Engineer: The target is a DUF559 domain-containing protein, or possibly one domain of it: MDDLAERLAELTFAGLTQDEVTGRIIDEVAAWGLARGWRVYRRAPSVVRLPPPMDKQHSVLDVALARPAAPPIVVEVDHTDRRRTVDKLLAEAEAGRIAVWIRWGPGRFNEPPAPIHMIGLPVTRGQGRYSRRSGPDRPAPTHSAAPPTAGEAAELPLPEAAESPLPEQGGRRL

The starting minibinder is: DNPLRSARFEFDGQPFTVFVRRDGDEEHAAAQKDATGEIWLYARKMTDGRWVPEDEDANEDLMLAVVRAIEAAR

Predicted complex (target, then binder):
């Protein structure tokens, strides 16, 4: 888990839509599994069925990773806090899988119940799109905005990425 | 046994389909956004005839549209 979290912490992007950010994170999880020599399944069936009346179908996991001689890892990527995702991941853990929830967004992330492992990925929202620079303090330069190094103490550029409201695009449910 | 029934409706200018099935003494519905195939709402009919959403944070306007679509299709 720490290795995946470190890999995700290096992700950067500028001006992506919500769906593009989600796809980028899913791609990175898949690349991580492939680099480990594991089998990677996108949109894998969960042990959880959809609720009635759709209960002849299984719910879908964003990524499943089959590992030799180790429990599979299942991964869900969400922009919003979804109770149905938590329930699905708890059921996956009951079935013997390692359950990972990747939460991304501009705000804080509530901790899920054990044994779900959460990875939080902070982003900023500007002009209806999402951006991420490296590291946890990304809105300002990594050397802090205040003390630029040699010769640069006279320059403090104003940040331009500020945004007031951050509307959540509603309503994807599985 | 019992067939899955459906009705089309519009929500936020987008086409949706609600699927309904009776399963024993319970009746259940799911609302799907046609363009994506994603289910946006699950609901259950109570014994007193009211439809209630399965999730506490369900979109109330979508829930009303779903109920109207179910009622219009009877």
């Amino acid at each position: 888990m720490d290795d995946l979290a470190e890999r995700l912490a290096e992700l950067t992007f500028a001006g992506l839509t919500q769906d593009e950010v989600t796809g980028r994170i899913i791609d990175e999880v898949a690349a991580w599994g492939l680099a480990r020599g594991w089998r990677v399944y996108r949109r894998a069936p969960s042990v959880v069925r959809l609720p009635p009346p759709m209960d002849k179908q299984h719910s879908v996991l964003d990524v499943a990773l089959a590992r030799p001689a180790a429990p599979p890892i299942v991964v869900e990527v969400d922009h919003t806090d979804r109770r149905r995702t938590v329930d699905k991941l708890l059921a996956e853990a009951e079935a013997g899988r390692i359950a990972v929830w990747i939460r991304w967004g501009p705000g804080r992330f509530n901790e899920p119940p054990a044994p779900i492992h959460m990875i939080g990925l902070p982003v900023t929202r500007g002009q209806g799109r999402y951006s991420r620079r490296s590291g946890p303090d990304r809105p300002a330069p990594t050397h802090s905005a205040a003390p630029p190094t040699a010769g640069e103490a006279a320059e403090l550029p104003l940040p331009e990425a500020a945004e007031s409201p951050l509307p959540e695009q509603g309503g994807r449910r599985l | 046994d019992n067939p899955l029934r459906s009705a089309r409706f519009e929500f936020d200018g987008q086409p949706f389909t609600v699927f309904v099935r009776r399963d024993g003494d319970e009746e259940h519905a799911a609302a799907q956004k046609d363009a994506t195939g994603e289910i946006w709402l699950y609901a259950r009919k109570m014994t007193d005839g009211r439809w209630v959403p399965e999730d506490e944070d369900a979109n109330e306007d979508l829930m009303l549209a779903v109920v109207r679509a179910i009622e219009a299709a009877r």

Where do they meet?

Analyst: Mainly at the target's P51 to D55 loop, which lies against the binder's L4, F19, R21, H28, A30 and Y42. Nearby, the binder's acidic loop, D55 to D57, pairs with the target's R83, R84 and R173. Every structure and binding verdict here comes from prediction, not measurement.

Engineer: Taking that binder as the template, rate the swaps R21M, A29L, L41M and D55N together.

Analyst: Very harmful, the prediction says. The binder loses the charges that pair its R21 with target D55, and its own D55 with target R84 and R173. No reliable pose emerges, and blame can't be apportioned.

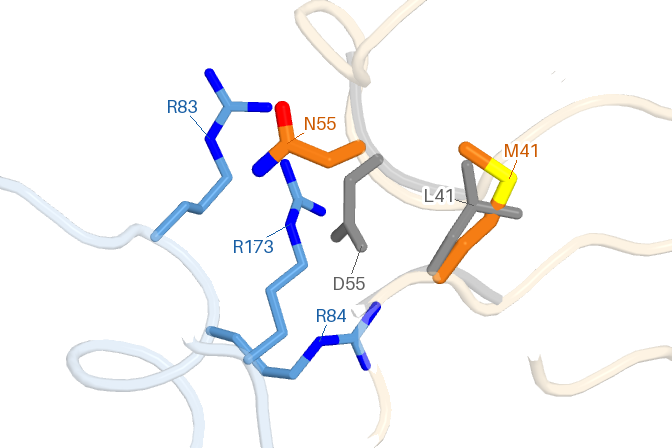
Binder swaps D55N and L41M overlaid on the earlier pose near target R83, R84 and R173, with old side chains gray, new ones orange and target residues blue. These views use one predicted model apiece and draw its polar contacts as dashes; the description keeps to bonds found in a majority of the models.

Engineer: How does H28M compare with the template?

Analyst: Its predicted affinity falls far short. H28, on strand 3, rests against target P52 and P53, while methionine leaves the placement uncertain. A flat ring may suit those prolines better than a flexible chain.

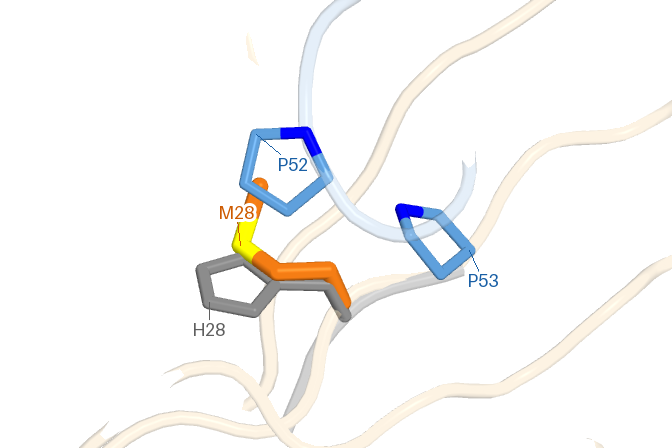
H28M overlaid on the earlier pose, with target P52 and P53.

Engineer: Is R21Q worth synthesizing for tighter binding?

Analyst: No, it is predicted to bind far worse. On strand 2, R21 lies against target P53, hydrogen-bonds to its backbone and forms a salt bridge with target D55. Glutamine gives no dependable pose, suggesting that arginine's reach and charge matter.

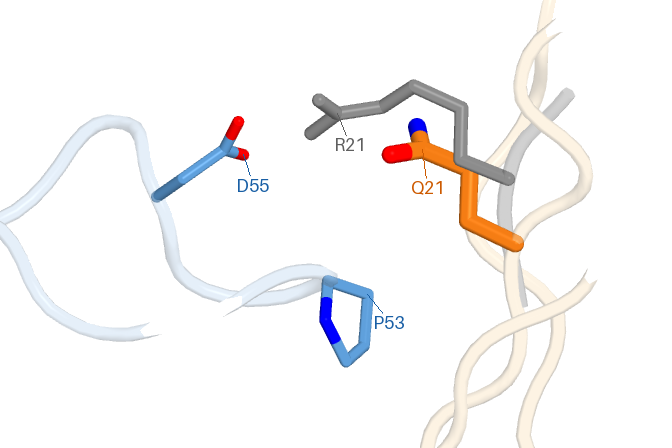
R21Q with target P53 and D55.

Engineer: Rate R21H with E56A and D57T.

Analyst: Severely harmful in the model. Histidine is shorter than arginine and mostly uncharged, and the other swaps remove the acids paired with target R83 and R173. The complex is too uncertain to show new contacts.

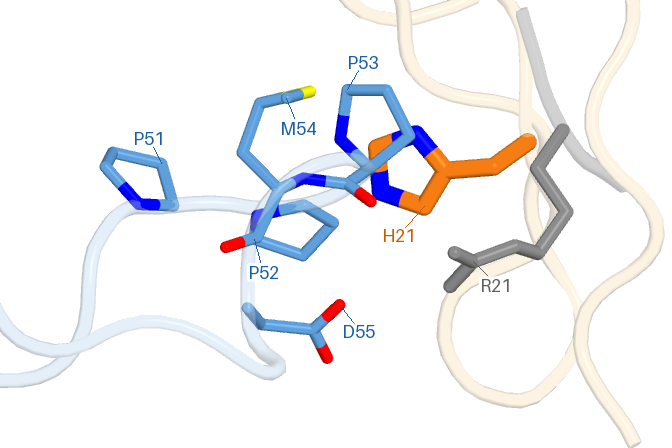
R21H overlaid on the earlier pose, with target P51 through D55.

Engineer: How does L41V compare?

Analyst: Its computed affinity closely matches the template's. The pose moves, but neither side chain at this strand 4 position holds a contact with the target. The template stays.

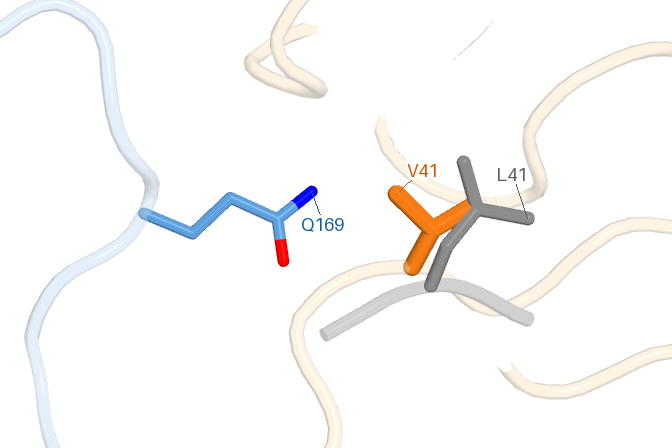
L41V with target Q169.

Engineer: Is a design with Q32R, E38D and E54L worth making?

Analyst: Yes, it is expected to bind better and becomes the template. Binder E54 only grazes target R84, whereas leucine sits against both P51 and R84, plausibly a better match for their nonpolar surfaces. Binder position 38 trades a brush with target R172 for contact with E168, and position 32 stays uninvolved. Binder D57 gains a hydrogen bond to target T80, while H28 loses P53. No single swap can take the credit.

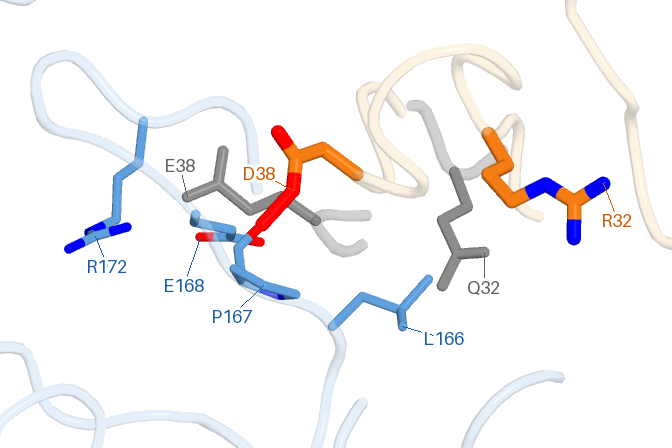
E38D and Q32R with target L166, P167, E168 and R172.

Engineer: Rate A29M.

Analyst: Beneficial by prediction, so it joins the template. Both side chains merely skim target P52 and P53, but the pose shifts and binder E56 picks up a salt bridge with target R83. The benefit may be indirect.

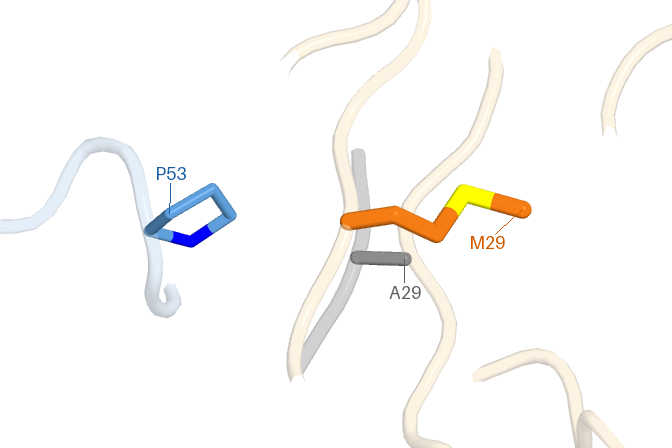
A29M with target P53.

Engineer: How does E56D compare?

Analyst: About level in predicted affinity, so E56 stays. The pose adjusts, and the shorter acid loses the packing and salt bridge with target R83. That pairing seems dispensable.

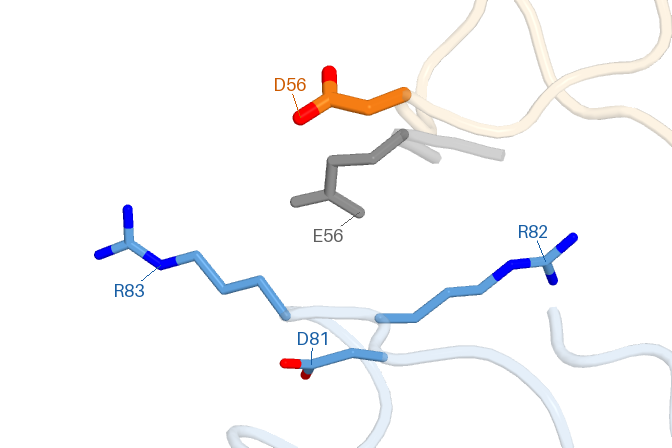
E56D with target D81, R82 and R83.

Engineer: Would R21L, D55N and E56A together be worth synthesizing?

Analyst: No, expected binding is far weaker. They remove the charges facing target D55, R84 and R83, respectively, and no trustworthy pose remains. Losing R21 could be enough, judging by R21Q.

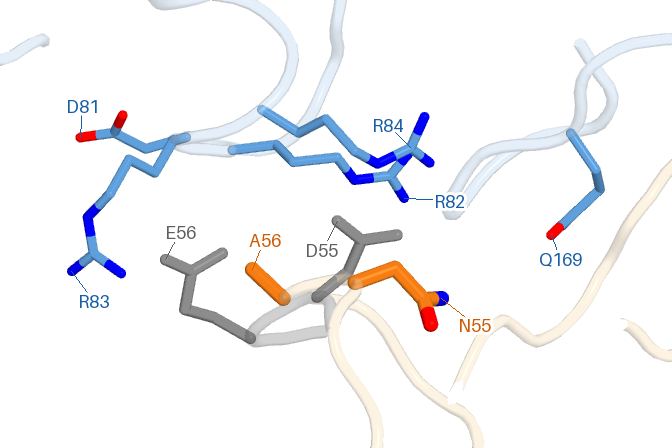
D55N and E56A overlaid on the earlier pose, with target D81 through R84 and Q169.

Engineer: Rate D38E, W40F and D57E as a set.

Analyst: Strongly harmful, as modelled. In the template, D38 touches target R173, W40 skims Q169, and D57 makes a hydrogen bond to T80 and a salt bridge with R82. The swaps preserve charge and aromatic character, yet the binder has no convincing placement.

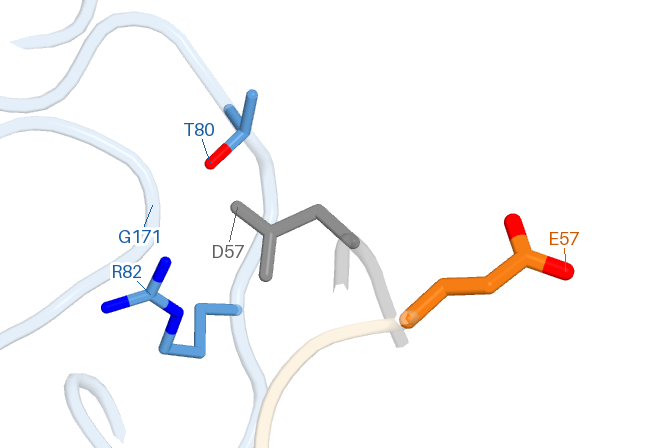
D57E overlaid on the earlier pose, with target T80, R82 and G171.

Engineer: How does D57E alone compare?

Analyst: It falls short in predicted affinity, though less drastically. The pose shifts and glutamate only brushes target D81, R82 and R83, losing the hydrogen bond and salt bridge. Binder D55 gains packing against target R84. With the charge unchanged, aspartate's shorter length is probably what fits.

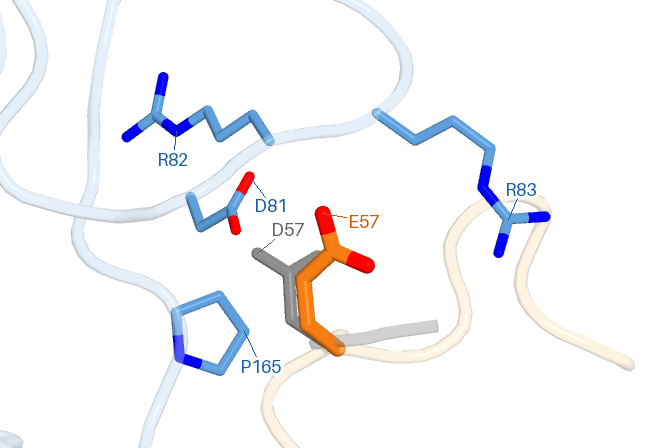
D57E with the old binder overlaid on the new pose, beside target D81, R82, R83 and P165.

Engineer: Is F19W with M29L, Y42V and E56Q worth making?

Analyst: No, computed binding is much worse, with no settled pose. Binder F19 touches target M54, and Y42 covers P51, M54 and R84. Enlarging one ring and removing the other might spoil that fit, but the swaps aren't separated.

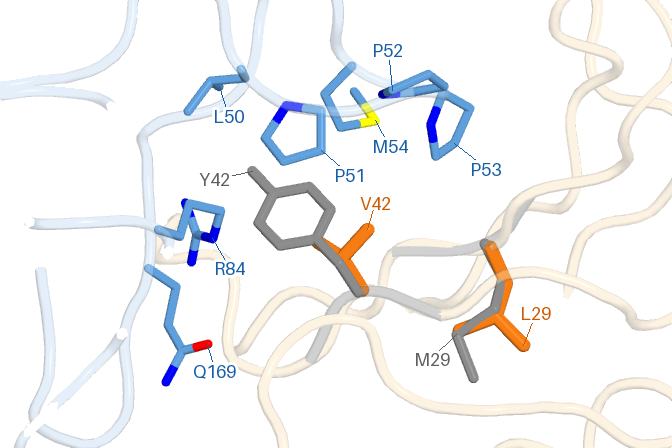
Y42V and M29L overlaid on the earlier pose, with target L50 through M54, R84 and Q169.

Engineer: Rate M29Q, D55E and E56A.

Analyst: Very harmful, according to the prediction. Binder Q29 still grazes the prolines, E55 keeps the salt bridge with target R84, and A56 lets go of R83. In the shifted pose, binder Y42 loses R84, and D57 loses its bonds to T80 and R82. The longer acid at 55 may displace the loop, though it isn't tested alone.

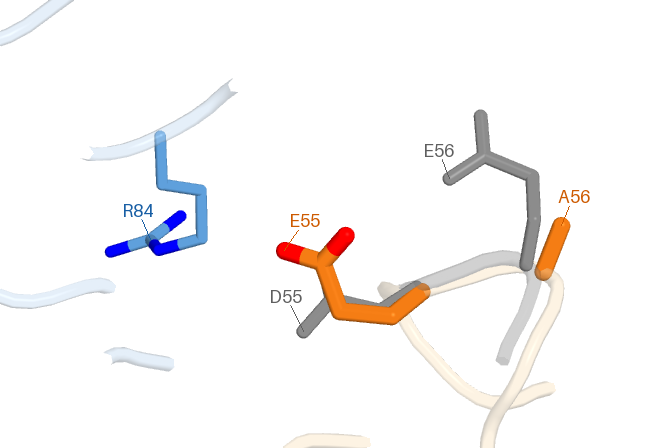
D55E and E56A with the old binder overlaid on the new pose, beside target R84.

Engineer: How does G37E compare?

Analyst: It is predicted to bind less well. Glycine on strand 4 skims target P167, and glutamate skims R43 instead. The binder moves, breaking its E56 salt bridge to R83 and its D57 hydrogen bond to T80. Perhaps this position needs glycine's compactness or flexibility.

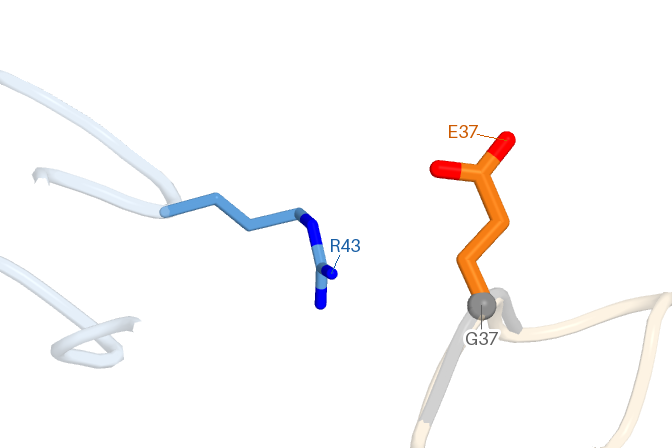
G37E with the old binder overlaid on the new pose, beside target R43.

Engineer: Is R21E with H28Q and E56A worth synthesizing?

Analyst: No, modelled binding is far poorer. Binder E21 still touches target P53 but loses the backbone hydrogen bond and the salt bridge to target D55, which its charge would repel. Q28 retains only P52, and A56 gives up R83. The shifted pose adds a salt bridge from binder D38 to target R43, apparently too little to compensate.

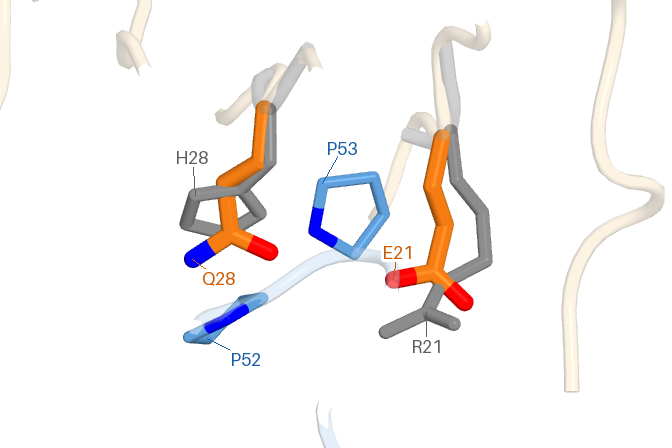
R21E and H28Q with the old binder overlaid on the new pose, beside target P52 and P53.

Engineer: Rate F19M, D23Y, R32W and Y42K together.

Analyst: Badly harmful in the prediction, with no credible pose. Binder D23 and R32 have little or no target contact to lose. The likelier trouble is removing both rings from target M54 and putting a positive lysine near R84.

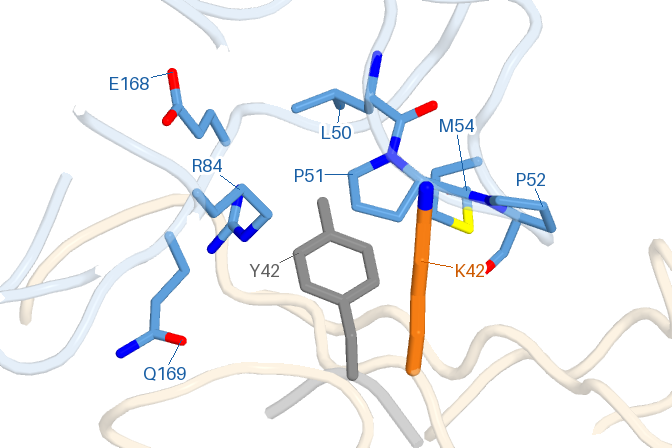
Y42K overlaid on the earlier pose, with target L50, P51, P52, M54, R84, E168 and Q169.

Engineer: How does a design with M29A, D38E, W40Q and Y42F compare?

Analyst: It outperforms the template in predicted affinity and replaces it. Binder F42 keeps target P51, M54 and R84 and adds L50, while the pose shifts and binder I39 reaches M54. A29 still skims the prolines, and E38 and Q40 have no lasting contact. Dropping tyrosine's hydroxyl may suit this nonpolar patch, but that swap isn't isolated, and the contacts don't explain why undoing A29M is tolerated.

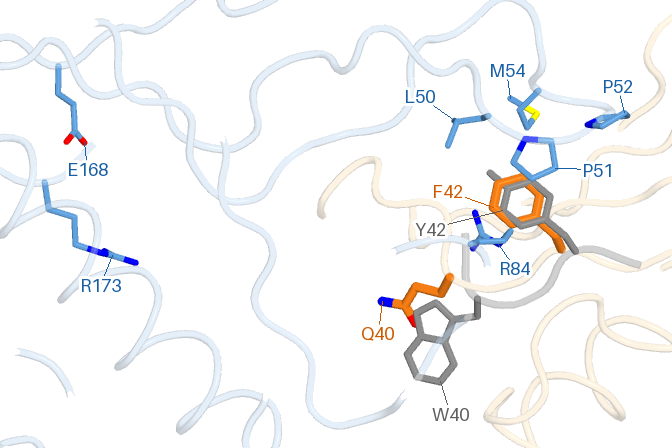
Y42F and W40Q with target L50, P51, P52, M54, R84, E168 and R173.

Engineer: Which design is best overall?

Analyst: That last one, which carries Q32R, W40Q, Y42F and E54L relative to the start. It has a confidently modelled interface and far better predicted binding than the starting binder: DNPLRSARFEFDGQPFTVFVRRDGDEEHAAARKDATGEIQLFARKMTDGRWVPLDEDANEDLMLAVVRAIEAAR

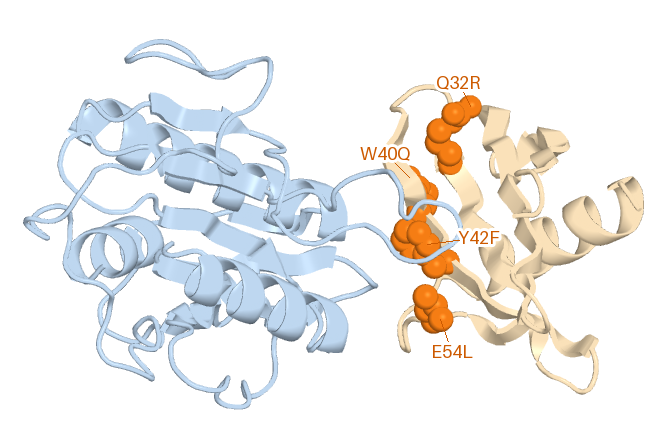
The final complex, with the target pale blue, the binder pale orange and side chains that differ from the start as orange spheres.

Engineer: What does this target want from a binder?

Analyst: The predictions favor a largely nonpolar face against the target's L50 to M54 stretch, built from binder L4, F19, A30, I39, F42 and L54, with the H28 ring on target P52. They favor arginine at binder 21 to engage the target's P53 backbone and D55, and short acids at binder 55 and 57 for target R84, R82 and T80. Binder position 41 tolerates valine, and 56 tolerates aspartate.

Single swaps argue against R21Q, H28M, D57E and G37E, and every design that replaces R21 fares far worse. Combined swaps also suggest avoiding changes to binder F19 or D55, or losing the ring at 42.